Interviewer: The target is an archaeal JAB domain-containing protein: MITAIDADLLEAINESSRSCFPDEFLCMLTATEGVIDEMLLLPGTVYGDSHSFLNEWMAPIGLNPIGTVHSHPGYSNEPSEADLQYFSNMGGVHIITCLPYDEGSWKAYDSAGRALRLEIRR

The starting nanobody, numbered sequentially, is: QLQLVESGGGLVQAGGSLRLSCTASGFAELMGWFRQGPGKEREFVASIVSSGGSTYYADSVKGRFTISRDNAKNTLYLQMNSLKSEDTAVYYCAALRRGRGRGMLYEFYWGKGTRVTVSS

Co-folded model of the target and the binder:
């Protein structure tokens, strides 16, 4: 089960989110032994689209994304209705970060939109 | 940045053949072809793993299309035979390369695409 996120990855996510501002940053996440530790940078797919066409492509090289992260251009990391639909469609663990894009401004959710507590692993 | 340049698209009659090429500016661990028909979402066509050459095909093209790769030239090919009108699309070369940034595992790259039109 996913229990933690790597501190360096979280900083990379927040730095990417700051660089994309005011546009939303979006990527998929992978984990090792329950720790989210790497991200997969996606092509310019519209947020909310199905990424199912990528699943057939990634399986041959052993990539198995376990969730997603995206940024909000405001100060709320609460999911919208569109976010909740996206989480339900994708499954897994989902992270939202928001301004000011730091260790205090993110939250994790399951596919049903329920908040998850993830530790920051240093 | 990895650059991908497709070529070989054009107009062809149904039942005909066409060969697409994609030249990459560097190595990628996985390469493949996607396509987007009019009013449709982009869909997977075929992929090839750089090491070992394992290939994968969408059901809709299996037996008609052949993906291949020349690693020395960083060039990807798609041989399309027995073309049908539903194969009309913009075909995109795609690559998945190990990322260089912190916290990145792989980065996706797309080419600009090459148009294939299959007339009846």
């Amino acid at each position: 089960m996913i229990t933690a996120i790597d501190a360096d990855l979280l900083e990379a996510i927040n730095e990417s989110s700051r660089s994309c501002f005011p546009d939303e940053f979006l990527c998929m996440l992978t984990a090792t032994e329950g720790v989210i530790d790497e991200m997969l940078l996606l092509p310019g797919t519209v947020y909310g689209d199905s990424h199912s066409f990528l699943n057939e492509w990634m399986a041959p090289i052993g990539l198995n994304p376990i969730g997603t992260v995206h940024s909000h251009p405001g100060y709320s990391n609460e999911p919208s209705e569109a976010d909740l639909q996206y989480f339900s469609n994708m499954g897994g663990v989902h992270i939202i970060t928001c301004l000011p894009y730091d260790e205090g401004s993110w939250k994790a959710y399951d596919s049903a939109g329920r908040a998850l507590r993830l530790e920051i692993r240093r | 940045q990895l650059q991908l340049v497709e070529s070989g698209g054009g107009l062809v009659q149904a039942g005909g053949s066409l060969r697409l090429s994609c030249t990459a500016s560097g190595f990628a661990e996985l390469m493949g072809w996607f396509r987007q028909g009019p009013g449709k979402e982009r869909e997977f066509v075929a992929s090839i793993v750089s090491s070992g050459g394992s290939t994968y095909y969408a059901d809709s093209v299996k037996g008609r299309f052949t993906i291949s790769r020349d690693n020395a030239k960083n060039t990807l090919y798609l041989q399309m035979n027995s073309l049908k009108s539903e194969d009309t699309a913009v075909y995109y070369c795609a690559a998945l390369r190990r990322g260089r940034g912190r916290g990145m595992l792989y980065e996706f790259y797309w080419g600009k695409g090459t148009r294939v039109t299959v007339s009846s």

Designer: All structures and binding outcomes here are computed, not measured.

Interviewer: The first step is G103->V/M104->R, in the binder's CDR3 loop. G103 makes a backbone hydrogen bond with target M39, and M104 rests against target M39 and L41. What happens?

Designer: Predicted binding is much stronger, and both changes stay. V103 nestles against target helix residues D8, L9 and A12. R104 bonds to the target's M39 backbone and forms salt bridges with its D37 and E38. Added packing and charge pairing may both contribute.

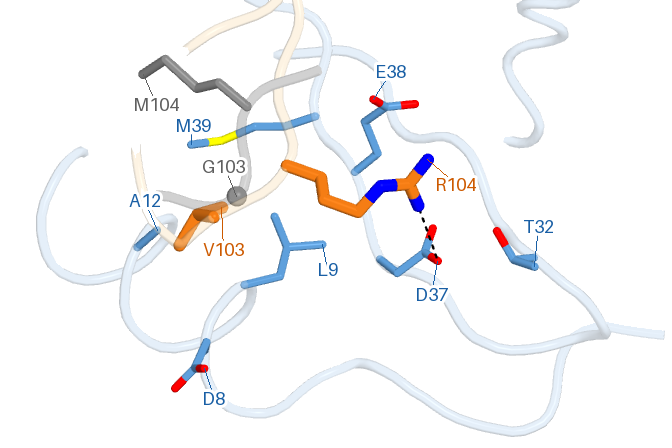
G103->V/M104->R near target D8, L9, A12, D37 and E38, with old side chains gray, new ones orange and target residues blue. Dashes in these pictures mark polar contacts in a single prediction; the description keeps to bonds found in a majority of the models.

Interviewer: What about S47->D/V49->A, around CDR2? S47 grazes target W57, and V49 touches target I61.

Designer: It falls far behind the best design so far in the prediction and is dropped. D47 meets target W57 and P60, while A49 touches only P60. Placing a charge against this nonpolar patch may be costly, as may shrinking the valine.

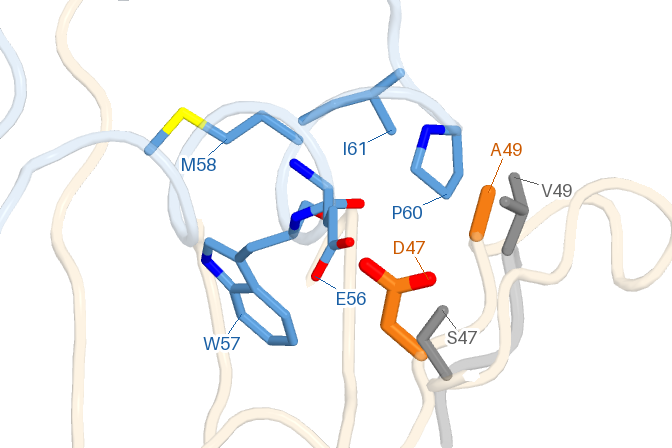
S47->D/V49->A near target W57, P60 and I61.

Interviewer: And L96->I/F108->Y, in CDR3? L96 contacts target W57, M58 and I61. F108 bonds to the target's L41 backbone and lies against its L42, P43, L54 and W57.

Designer: The pair badly underperforms in silico and is discarded. No reliable pose emerges, so contacts cannot explain why.

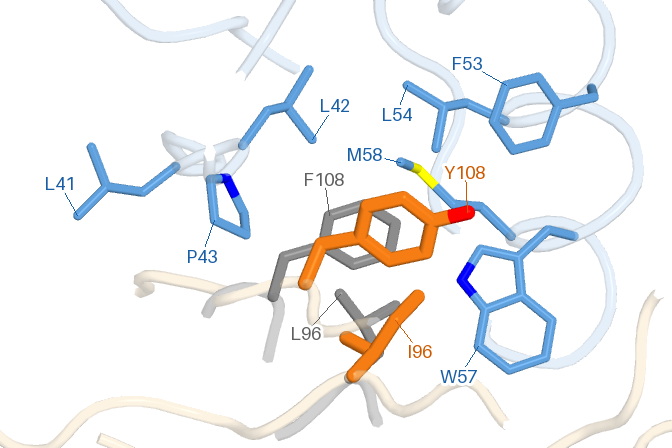
L96->I/F108->Y near target L42, P43, L54 and W57.

Interviewer: Next is Y106->R/F108->L. F108 sits as before. Y106 touches target E38, L40, I61 and L63, and pairs backbones with target strand residues M39 and L41.

Designer: This comes out ahead in the prediction and is kept. The backbone bonds persist, R106 adds a salt bridge to target E38, and L108 retains target L42, P43 and W57. The new charge pair plausibly helps, though neither change is tested alone.

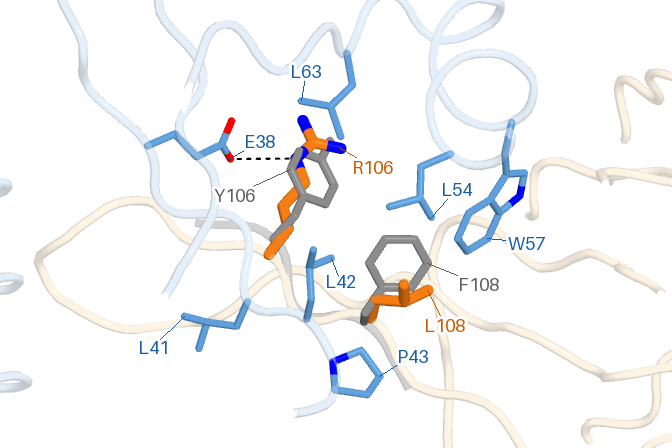
Y106->R/F108->L near target E38, L42, P43 and W57.

Interviewer: How does V103->I fare, where valine meets target D8, L9 and A12?

Designer: Predicted binding is essentially unchanged, so valine stays. Isoleucine reaches the same residues, and its extra carbon apparently offers no net benefit.

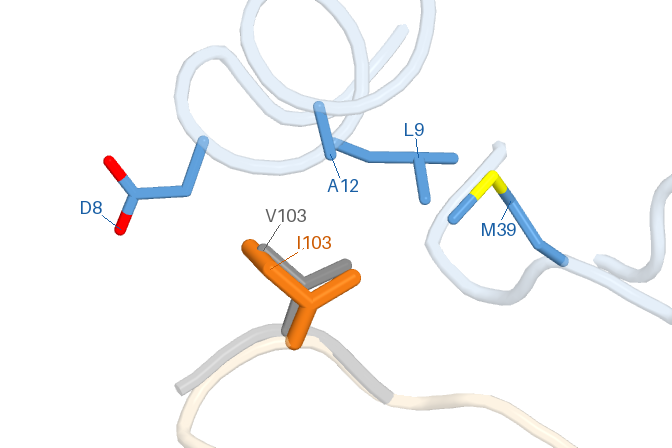
V103->I near target D8, L9 and A12.

Interviewer: And V103->F/R106->M? V103 sits on that helix, while R106's side chain touches target L63 and pairs with target E38.

Designer: Predicted binding is far weaker, with no dependable pose, and neither change is kept. Phenylalanine may be too bulky, and methionine cannot form a salt bridge, but these are guesses from chemistry.

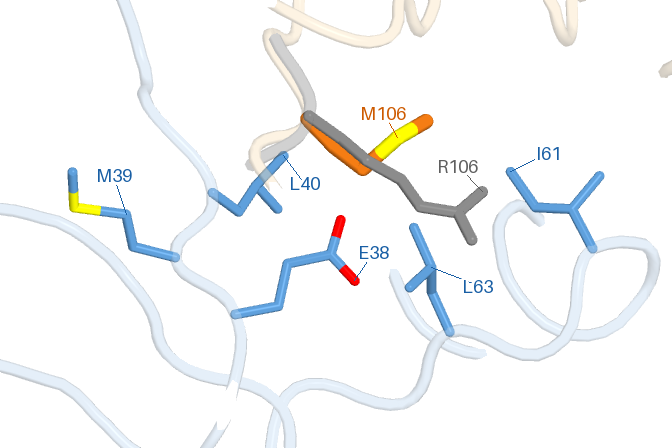
R106->M near target E38, L40 and L63.

Interviewer: What does R100->P do? This CDR3 arginine has no lasting target contact.

Designer: The prediction is about level, and R100 remains. Proline makes no stable contact either, suggesting the position contributes little.

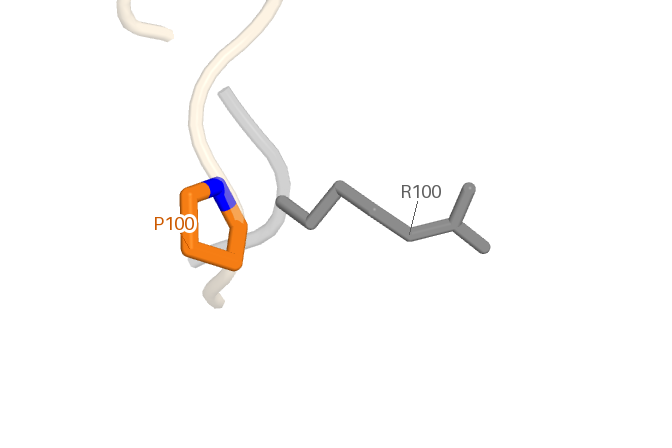
R100->P, with no target residue close enough to show.

Interviewer: Then L30->M/V103->S. L30, in CDR1, touches target W57 and I61, and V103 has its helix contacts.

Designer: Predicted binding is reduced, so both are set aside. M30 keeps leucine's partners, but S103 lets go of the helix, and binder R104 trades its salt bridges with target D37 and E38 for one with D6. Losing valine's nonpolar packing is a likely, though unisolated, cause.

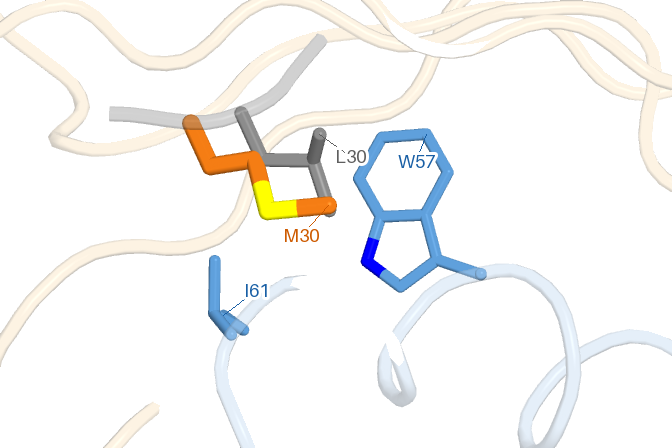
L30->M near target W57 and I61.

Interviewer: What of Y56->D/L105->I? Y56, beside CDR2, leans on target P60, and L105 on target M39 and L41.

Designer: It outperforms the best design so far in silico and replaces it. I105 keeps the same partners, while D56 only brushes P60. Binder framework residues F34 and F44 gain target I61, and F44 also P60, as some other contacts disappear. That repacking may explain the gain.

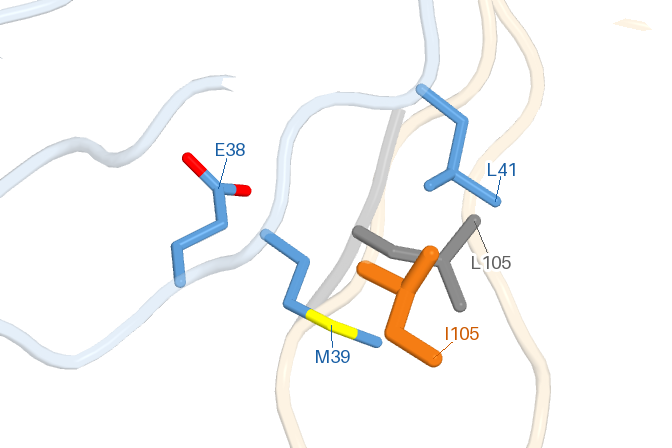
L105->I near target E38, M39 and L41.

Interviewer: Now I105->N/R106->K. I105 touches target M39 and L41. Besides its backbone pairing, R106 contacts target L40, bridges to target E38 and hydrogen-bonds to the target's G62 backbone.

Designer: Predicted binding is weaker, and the pair is dropped. N105 loses L41. K106 keeps the backbone pairing but loses L40, the salt bridge and the G62 bond. Asparagine is probably too polar here, and lysine may lack arginine's reach and bonding geometry.

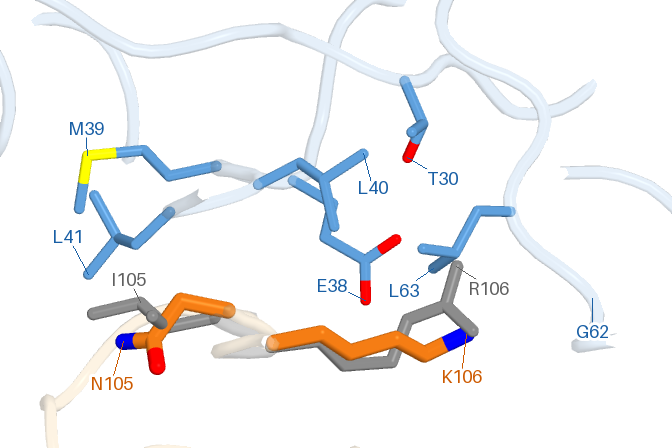
I105->N/R106->K near target E38, M39, L40, L41 and G62.

Interviewer: How about S47->R/D56->T? Both old residues skim target P60, and S47 also skims target I61.

Designer: It comes out behind in the prediction and is not kept. R47 bonds to the P60 backbone and touches I61, while T56 has no persistent contact. These contacts don't readily explain the decline.

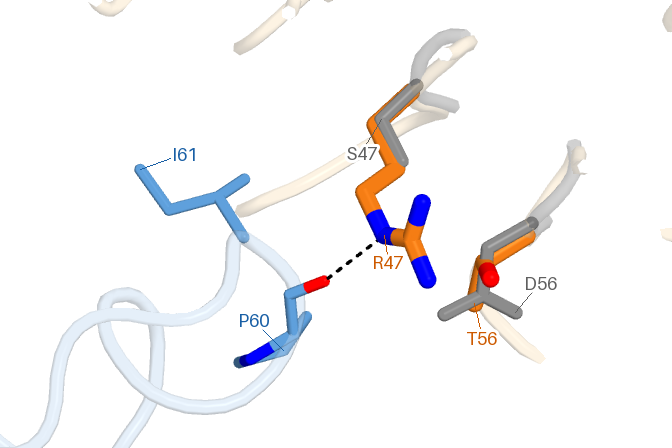
S47->R/D56->T near target P60 and I61.

Interviewer: And D56->R/R106->G? D56 lightly touches target P60, and R106's side chain engages target E38, L40 and G62.

Designer: That underperforms in silico, so neither stays. R56 rests on P60, G106 keeps only the backbone bonds, and the binder shifts. Glycine removes the side chain and adds flexibility, which may loosen the loop's hold.

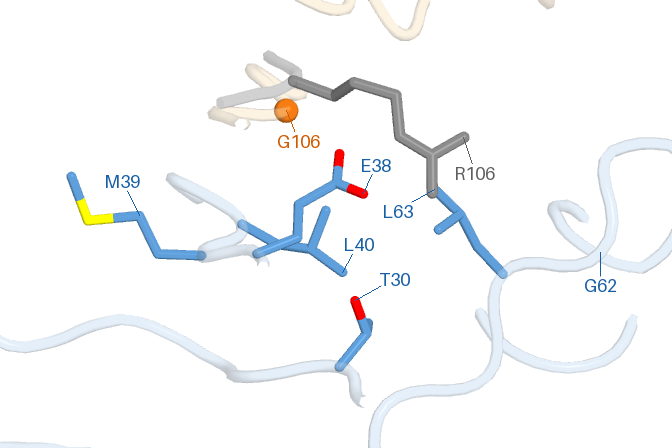
R106->G near target E38, L40 and G62.

Interviewer: The next step is S54->T/L108->P. S54, in CDR2, has no regular contact. L108 bonds to the target's L41 backbone and touches its L42, P43 and W57.

Designer: Predicted binding is greatly reduced, and both are discarded. In an altered pose, T54 reaches target P60, while P108 touches target L41 and P43 without the backbone bond. Proline has no amide hydrogen to donate, so it probably disrupts the strand pairing.

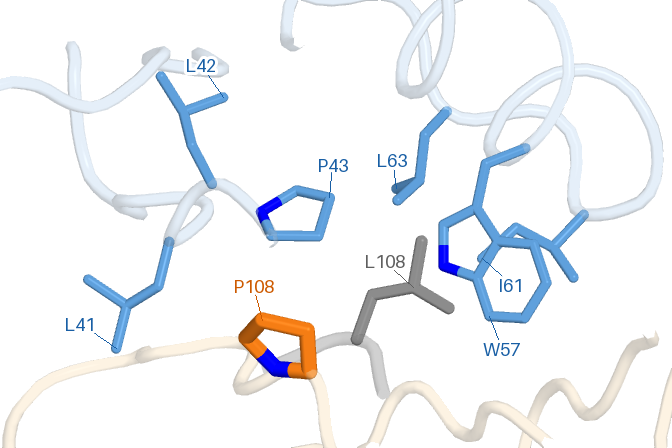
L108->P near target L41, L42, P43 and W57.

Interviewer: What about G32->I, at the end of CDR1? The glycine makes no consistent target contact.

Designer: Predicted binding is improved, and the change carries forward. I32 meets target I61, probably filling space beside that nonpolar side chain. As the only change, it earns the credit.

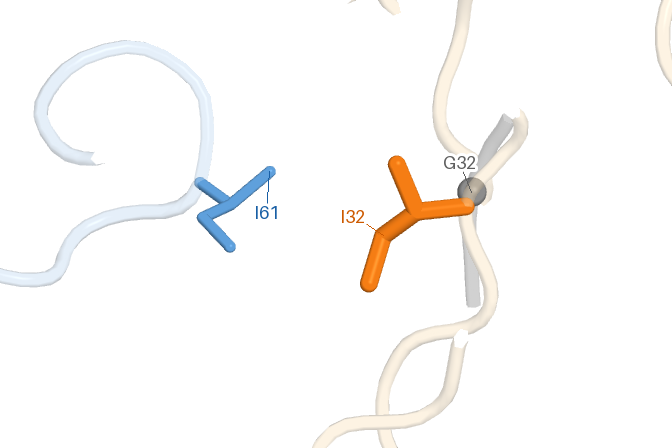
G32->I near target I61.

Interviewer: And D56->P/L108->P? D56 grazes target P60, and L108 still holds target L41, L42, P43 and W57.

Designer: It comes out far behind in the prediction and is dropped. The binder repositions: P56 meets target W57, P108 keeps only target L42, and I32 leaves target I61. Both steps with P108 lose the backbone bond, which implicates that proline without isolating it.

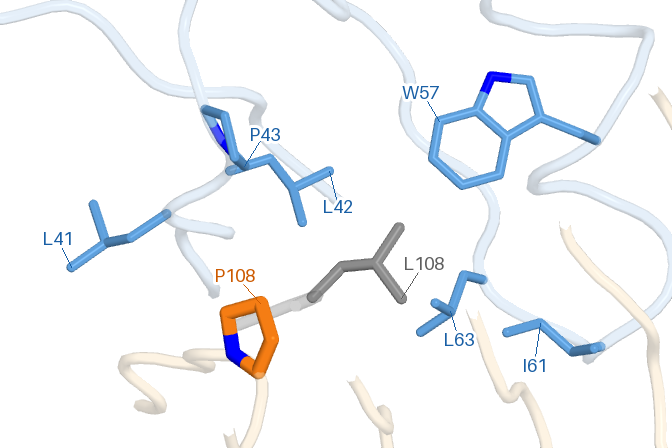
L108->P near target L41, L42, W57 and I61.

Interviewer: Which design is best overall?

Designer: The one carrying G32->I/Y56->D/G103->V/M104->R/L105->I/Y106->R/F108->L. Its modelled interface is confident, and its predicted binding is far stronger than the starting design's: QLQLVESGGGLVQAGGSLRLSCTASGFAELMIWFRQGPGKEREFVASIVSSGGSTDYADSVKGRFTISRDNAKNTLYLQMNSLKSEDTAVYYCAALRRGRGRVRIRELYWGKGTRVTVSS

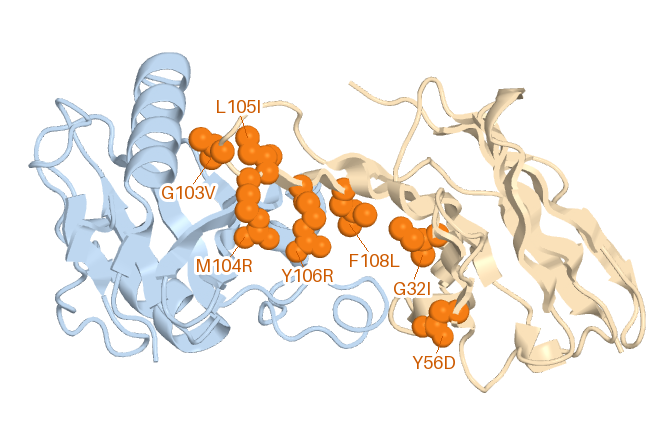
The final complex, with the target pale blue, the binder pale orange and side chains that differ from the start as orange spheres.

Interviewer: So what does this target want from a binder?

Designer: The predictions favor a CDR3 whose backbone pairs with target M39 and L41 through binder positions 104, 106 and 108. Arginines at 104 and 106 complement the target's acidic D37 and E38, and R102 pairs with target D8. Medium-sized nonpolar side chains suit the positions alongside: valine or isoleucine at 103, isoleucine at 105 and leucine at 108. Binder L30, I32, F34, F44 and W110 give nonpolar cover to the target loop bearing W57, P60 and I61.

Though the evidence comes from paired changes, the predictions argue against proline at 108, serine or phenylalanine at 103, asparagine at 105, a charge at 47, and exchanging R106 for lysine, methionine or glycine.